# The sheet face and C-terminal helix of bS6 as a minibinder site

The binder covers one face of the β-sheet of cyanobacterial small ribosomal subunit protein bS6, along with an edge strand, an adjoining loop and the C-terminal helix. It is a 65-residue minibinder with four strands and one helix.

Target sequence: MTHDPYYETMYILRPDIPEEEVESHLTKYRDMLVEAGAEVLDNQMRGKRRLAYPIAKHKEGIYVQLSHNGDGQHVAVLEKAMRLSEDVIRYLTVKQEGPLPAPRVMPGSEAAQQQQAEAAASAD

Starting binder: RKLKKGKVGDNPYYYYIYYDDDDDRYVVVFTYNGKTFRASAPEDSEEEFEELFEDIVELFLEEEQ

Backbone model:
């Protein structure tokens, strides 16, 4: 059986949002994914963290991790909702592509990981 | 495409960024610990997209350890 691709969406809420509204976002996006036919694997508030780069004058944000499987169509639904929200200042969905060809050096070394990345770049 | 390097703690990751003209989105492909990942967003510039990626990737890769 073919497994659905694995996705991780990280989104950042403005830091002055009430905790109840944070929970509302966690519930809303989980329910959206389920209704779109996706499986939600994890839905975890990661806490308030300092932004590496200020966003819309904010120096902090509330990071949330949402792990999900689906056919890919579910991502557009989720991201549209996040784009329209006034509380979500940034979001990024990461898809796991799978393993690349074995590196030509010992596994786990910096050189092996660099070689793997170069192979991926060449495939494009 | 020029490879770039980052790290989570002491462990490196490698990535490259390109613009997808068909979807009007920046795309990053990155590798860590034998796995390859892809993300995209419709940021206004490569610099803004890279900032978004760097802001999120450390947290994401902490979970992959």
């Amino acid at each position: 059986m073919t497994h659905d691709p694995y996705y991780e969406t990280m989104y950042i809420l403005r830091p002055d949002i009430p905790e109840e509204e944070v929970e509302s976002h966690l519930t809303k996006y989980r329910d959206m994914l389920v209704e779109a036919g996706a499986e939600v694997l994890d839905n975890q508030m990661r806490g308030k963290r300092r932004l590496a780069y200020p966003i819309a004058k904010h120096k902090e944000g509330i990071y949330v991790q949402l792990s999900h499987n689906g056919d890919g169509q579910h991502v557009a639904v989720l991201e549209k909702a996040m784009r329209l929200s006034e509380d979500v200042i940034r979001y990024l969905t990461v898809k796991q592509e799978g393993p690349l060809p074995a590196p030509r050096v010992m596994p786990g070394s910096e050189a092996a990981q660099q070689q793997q990345a170069e192979a991926a770049a060449s495939a494009d | 495409r020029k490879l770039k390097k980052g790290k989570v703690g002491d462990n490196p990751y490698y990535y490259y960024i390109y613009y997808d003209d068909d979807d009007d989105r920046y795309v990053v492909v990155f590798t860590y610990n034998g796995k390859t990942f892809r993300a995209s967003a419709p940021e206004d510039s490569e610099e803004e997209f890279e900032e978004l990626f760097e802001d999120i990737v450390e947290l994401f890769l902490e979970e992959e350890q």

All structures, and every shift in binding described here, are computed predictions that no experiment has checked. Each mutant is built on the running best, initially the starting binder, and compared with it. Substitutions are always in the binder, and target residues are labelled as such.

## The target's C-terminal helix

R1K/E54Y is level with the running best by the score. At the binder's N-terminus, lysine rests against target D124, which arginine only grazed. In the binder helix, tyrosine gives up the glutamate's hydrogen bond to target Y53. Neither substitution is kept.

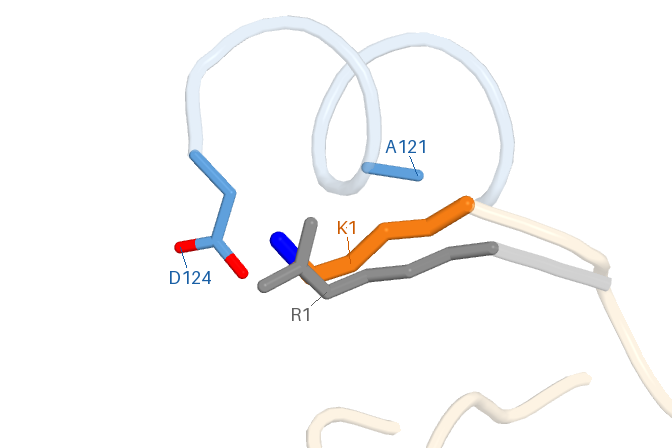
R1K beside target A121 and D124, with the old side chain gray, the new one orange and target residues blue. The close-ups each come from a single predicted structure, whose polar contacts are dashed; the text counts only contacts that most of the models share.

L3I/Y18G makes no clear difference to the calculation and is dropped. Loop residue 3 loses its packing on target A117 and E118, and glycine in strand 2 removes a marginal contact with target D124. The salt bridge from binder K5 to target E110 also goes, at no evident cost.

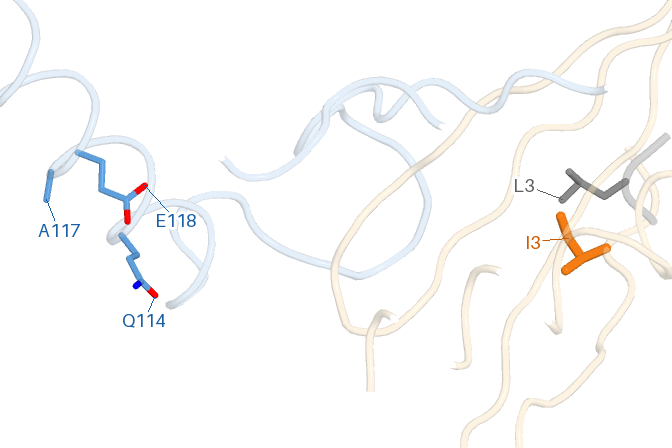
L3I with target Q114, A117 and E118.

Y16A/T31V ties by the score and is not kept. Alanine removes strand 2's hydrogen bonds to target A120 and D124, while valine in strand 3 extends threonine's packing to target Q113. Binder Y18 and V29 settle against target D124 and A120, which may compensate for the missing ring.

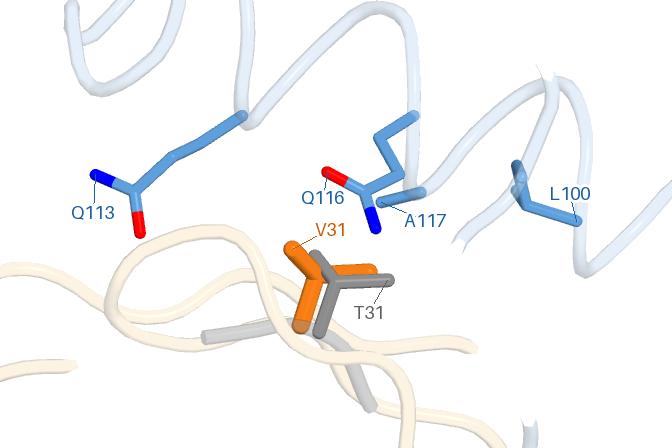
T31V among target L100, Q113, Q116 and A117.

## The edge strand and the sheet's margins

T36V/F60I/E64R is favored by the calculation and becomes the running best. V36 in strand 4 keeps the backbone pairing with target E97, and I60 in the helix covers target E8 and V94 as phenylalanine did. E64 sat close to the equally negative target E8, whereas arginine lies against target Y6 and hydrogen-bonds to target Q96. Relief of that repulsion is a plausible reason, though no substitution is tested alone.

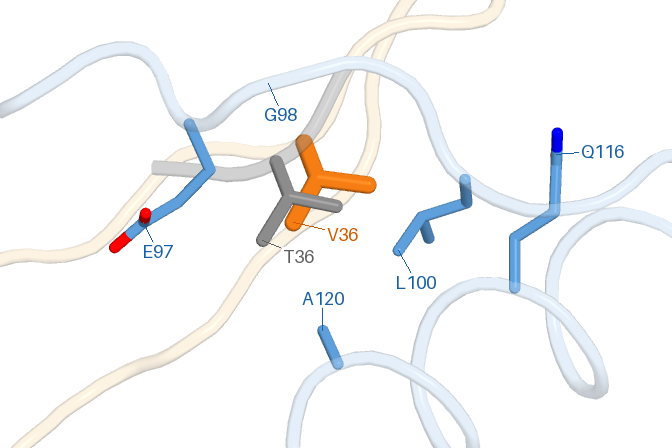
T36V with target E97, G98 and L100.

V36S/R38K leaves the score about where it was and is set aside. Both strand 4 positions retain their backbone pairing. Serine trades packing on target E97 for a hydrogen bond to the backbone of target G98, and lysine lacks arginine's salt bridges to target E97 and D124, which appear dispensable here.

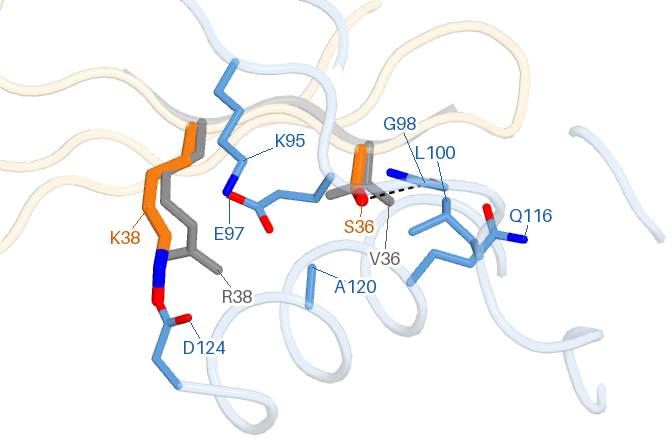
V36S/R38K along target K95, E97, G98, L100 and D124.

L3I/E51L is superior by the score, and both substitutions carry forward. Residue 3 shifts from target Q114 to target A117 and E118. In the helix, leucine replaces glutamate against target Y53, where a nonpolar side chain may better suit the ring. L3I brought no gain alongside Y18G, which points toward E51L without proving it.

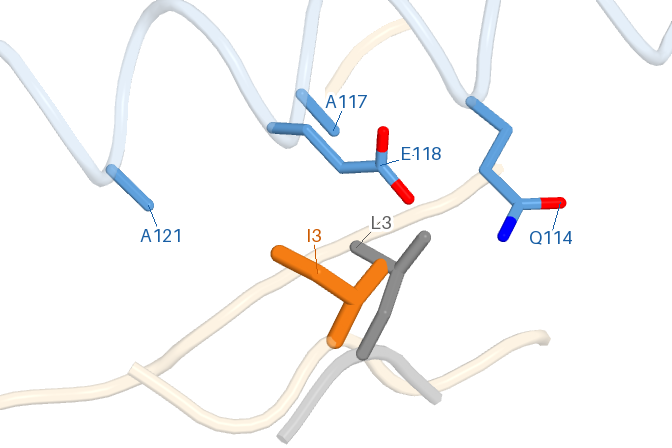
L3I facing target Q114, A117, E118 and A121.

F49L/L52M/R64I is neither favored nor disfavored, so the running best stands. L49 sits more closely on target L92, and M52 reaches beyond target R90 to target M10, I12, Y91 and L92. However, I64 loses the hydrogen bond to target Q96, and binder E43 loses its salt bridge to target R90. The gains and losses may cancel.

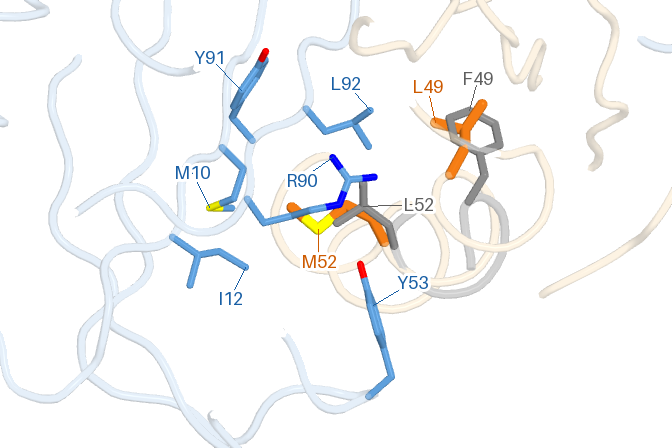
L52M/F49L near target M10, I12, R90, Y91 and L92.

Y16A/F37Y comes out even by the score and is not adopted. Tyrosine in strand 4 covers target V94, K95 and Q96 just as phenylalanine did. Alanine again sheds the hydrogen bonds to the target's C-terminal end, with binder Y18 and V29 making contacts there instead.

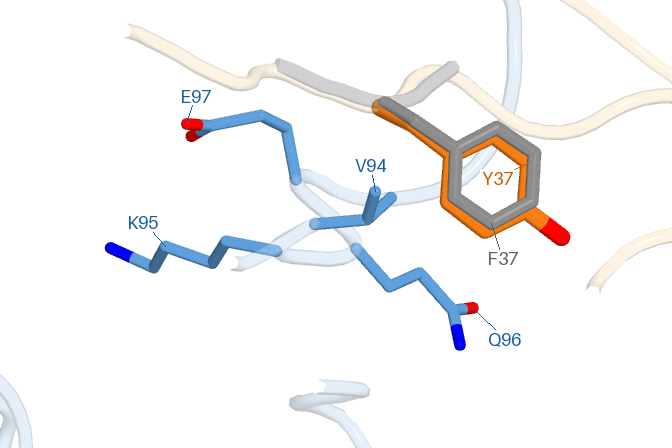
F37Y over target V94, K95 and Q96.

R38E/R64K is disfavored by the calculation and discarded. E38 still pairs with the backbone of target K95, but a salt bridge to target E97 becomes a meeting of two negative charges. K64 exchanges the bond to target Q96 for bonds to target Y6 and E8. Repulsion at position 38 seems the likelier cause, since lysine was tolerated there.

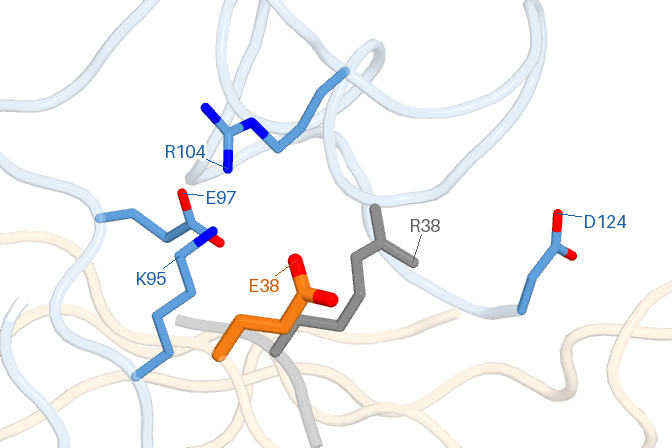
R38E with target K95, E97, R104 and D124.

F30V/E43D is inferior by the score and is not kept. Valine in strand 3 no longer reaches target V94. In the loop, aspartate preserves the salt bridge to target R90 but loses glutamate's packing against it. Both side chains are shorter, and either loss could matter.

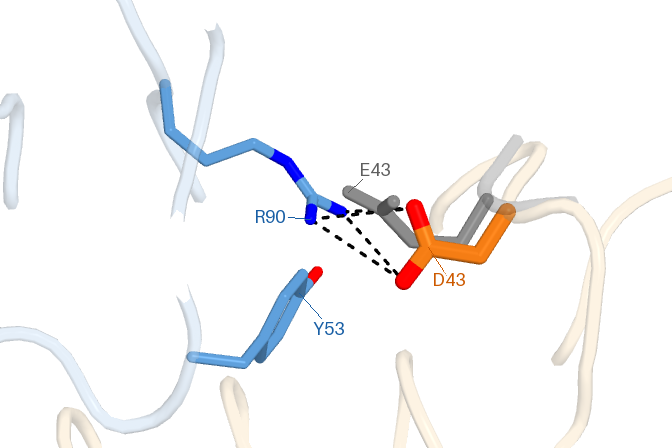
E43D beside target Y53 and R90.

V29H/F37T/F49V is strongly disfavored and is dropped. The calculation cannot place this binder reliably, so there are no new contacts to read. F37 had covered target V94 through Q96, while V29 and F49 scarcely met the target. Removing two aromatic rings may damage the interface, the binder's own fold, or both.

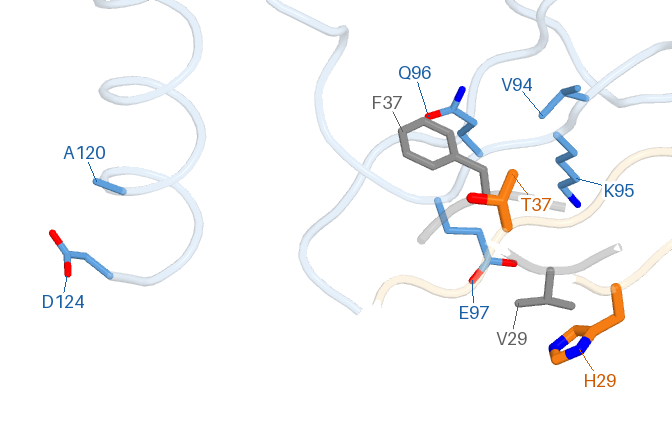
F37T/V29H with target V94, K95, Q96, A120 and D124.

F37I/F53Y/R64A is far inferior by the score and is also dropped. No trustworthy bound arrangement emerges. The mutant removes the ring at 37 and the arginine that met target Y6 and Q96, and adds a hydroxyl to a helix residue that only brushed target L92. Both severe losses put a β-branched residue at 37, suggesting a need for an aromatic there, although neither isolates it.

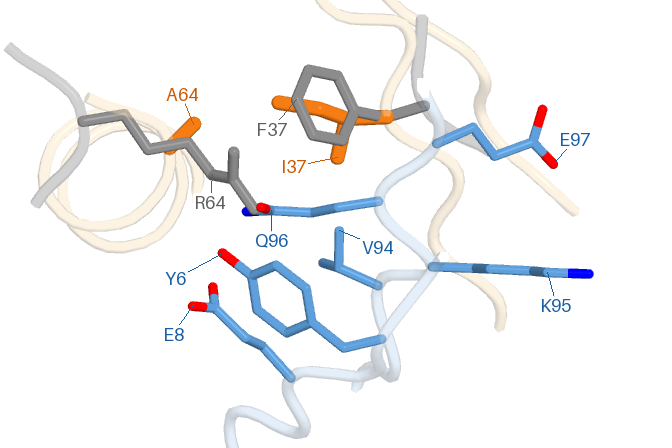
F37I/R64A with target Y6, E8, V94, K95 and Q96.

## The sheet face and neighboring segments

T31I/L59I/E63Q is on a par with the running best by the score and is not retained. I31 adds packing on target L100 but loses a hydrogen bond to target Q113. In the helix, I59 loses leucine's contact with target R46. Q63 gives up a salt bridge to that arginine, escapes the like charge of target D42, and hydrogen-bonds to target Q44 and Q65.

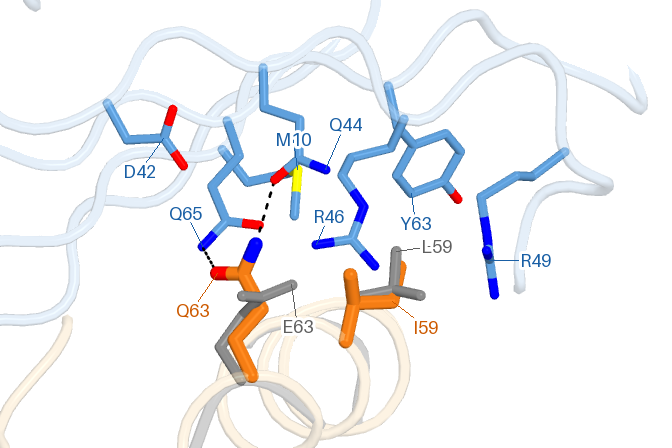
L59I/E63Q against target M10, Q44, R46, R49, Y63 and Q65.

The calculation is indifferent to V36K/E43L/L52F, which is left behind. Lysine adds salt bridges to target E97 and D124, and phenylalanine spreads from target R90 onto target I12, Y91 and L92. Leucine cannot keep glutamate's salt bridge to target R90. As with M52, broader packing coincides with losing that bridge and yields no net gain.

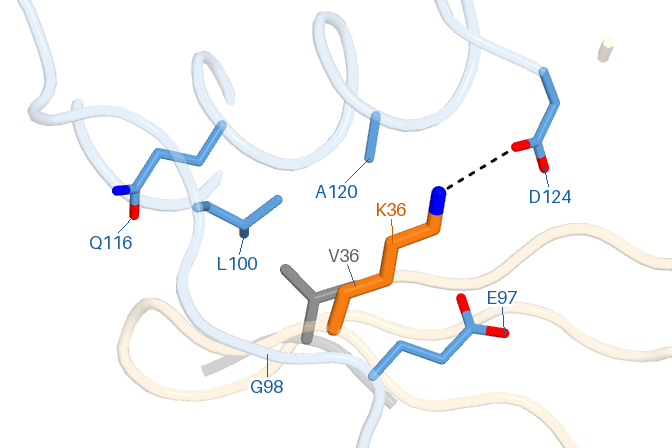
V36K near target E97, G98, L100, A120 and D124.

With V36S/I60S, the design is inferior by the score, and the running best stays. S36 makes the same contacts as when it was tolerated earlier. S60 hydrogen-bonds to target E8 but gives up isoleucine's packing on target E8 and V94, so lost nonpolar coverage is the more probable cause.

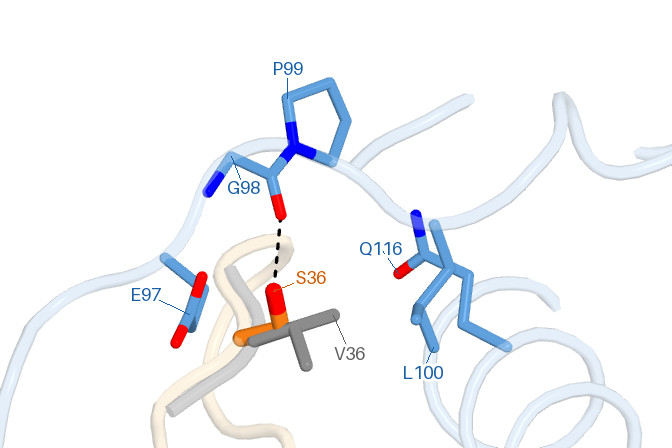
V36S beside target E97, G98, P99 and L100.

K35H/F49A is disfavored by the calculation and is not kept. Histidine in strand 4 rests on target P99, whereas lysine hardly engaged the target, and alanine loses only a glancing contact with target L92. These contacts do not explain the result. F49 may support the binder's fold, which would fit the tolerance of leucine and the setbacks with valine and alanine.

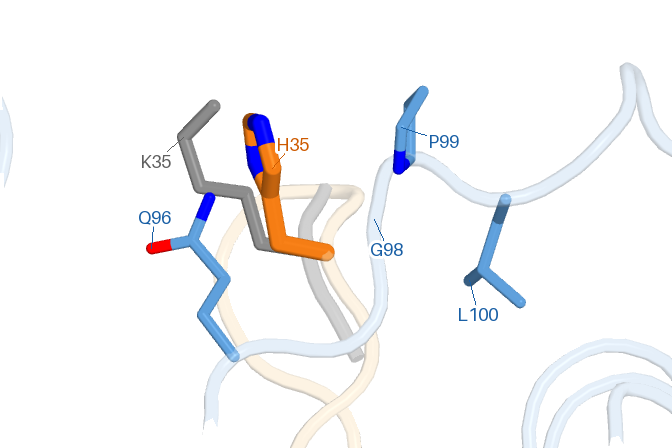
K35H with target Q96, G98, P99 and L100.

Y16F/L52Q is equivalent by the score and is not carried on. Without its hydroxyl, residue 16 has no lasting contact with target A120, A121 or D124, again at no apparent cost. Glutamine lies against target R90 as leucine did.

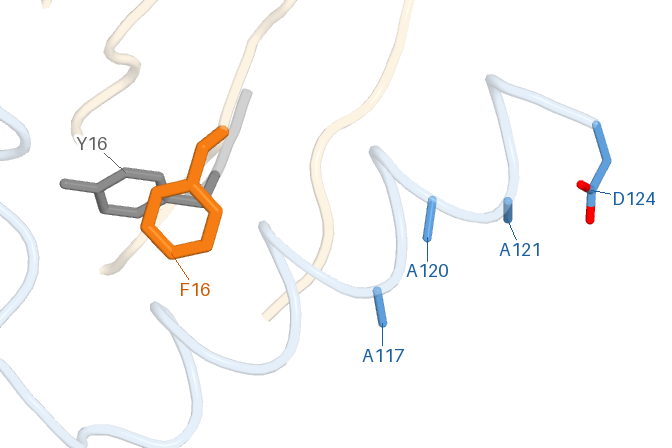
Y16F near target A117, A120, A121 and D124.

E48Y/E63Q is favored by the calculation and becomes the running best. Tyrosine replaces glutamate against target Y53, offering it an aromatic neighbor. Q63 again leaves the repulsion from target D42 and hydrogen-bonds to target Q44 and Q65, this time packing on target R46 in place of the salt bridge. E63Q gave no gain with T31I/L59I, so the benefit may come from Y48, from Q63 in this setting, or from both.

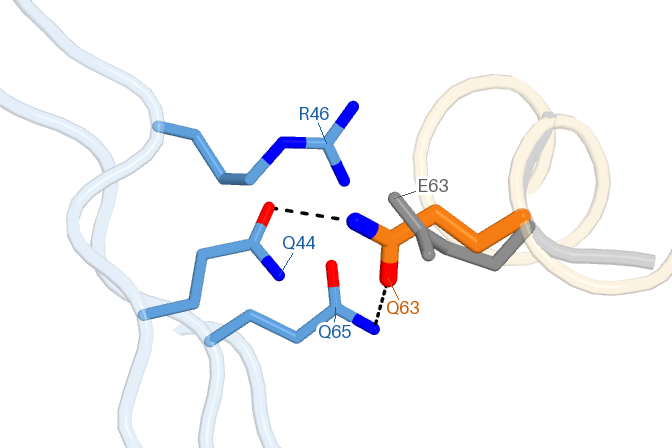
E63Q among target Q44, R46 and Q65.

## The whole interface

The best design overall carries L3I/T36V/E48Y/E51L/F60I/E63Q/E64R and is far superior to the start by the score.

Final binder: RKIKKGKVGDNPYYYYIYYDDDDDRYVVVFTYNGKVFRASAPEDSEEYFELLFEDIVELILEQRQ

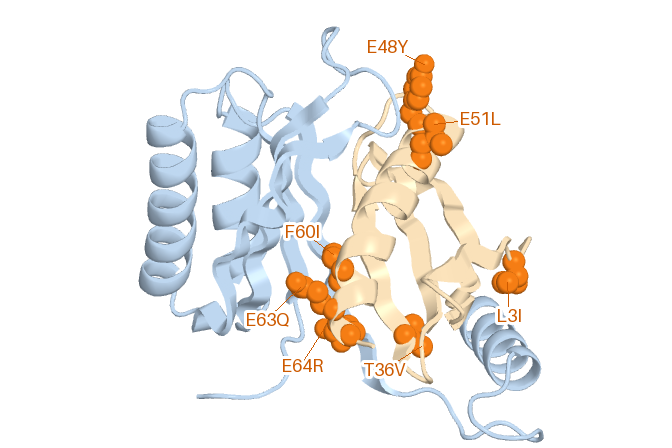
The final complex, with the target pale blue, the binder pale orange and side chains that differ from the start as orange spheres.

The predictions favor a binder whose residues 36 and 38 pair through their backbones with the target's edge strand, with an aromatic at 37 covering target V94 through Q96. Position 36 accepts varied side chains, while 38 suits arginine or lysine beside target E97. Nonpolar binder residues F30, I56, L59 and I60 cover the sheet around target M10, L92 and V94.

At the margins, the favored designs replace glutamates: tyrosine at 48 and leucine at 51 meet target Y53, glutamine at 63 meets target Q44 and Q65, and arginine at 64 meets target E8. They retain binder E43 against target R90 and a bulky nonpolar residue at 49. Because the substitutions come in groups, these individual preferences remain inferences.

The predictions argue against acids near target E8 or E97, loss of the ring at binder position 37, and small side chains at 30, 49 or 60. Hydrogen bonds from position 16 appear expendable, and extra bulk at 52 brings no predicted advantage in the combinations tried.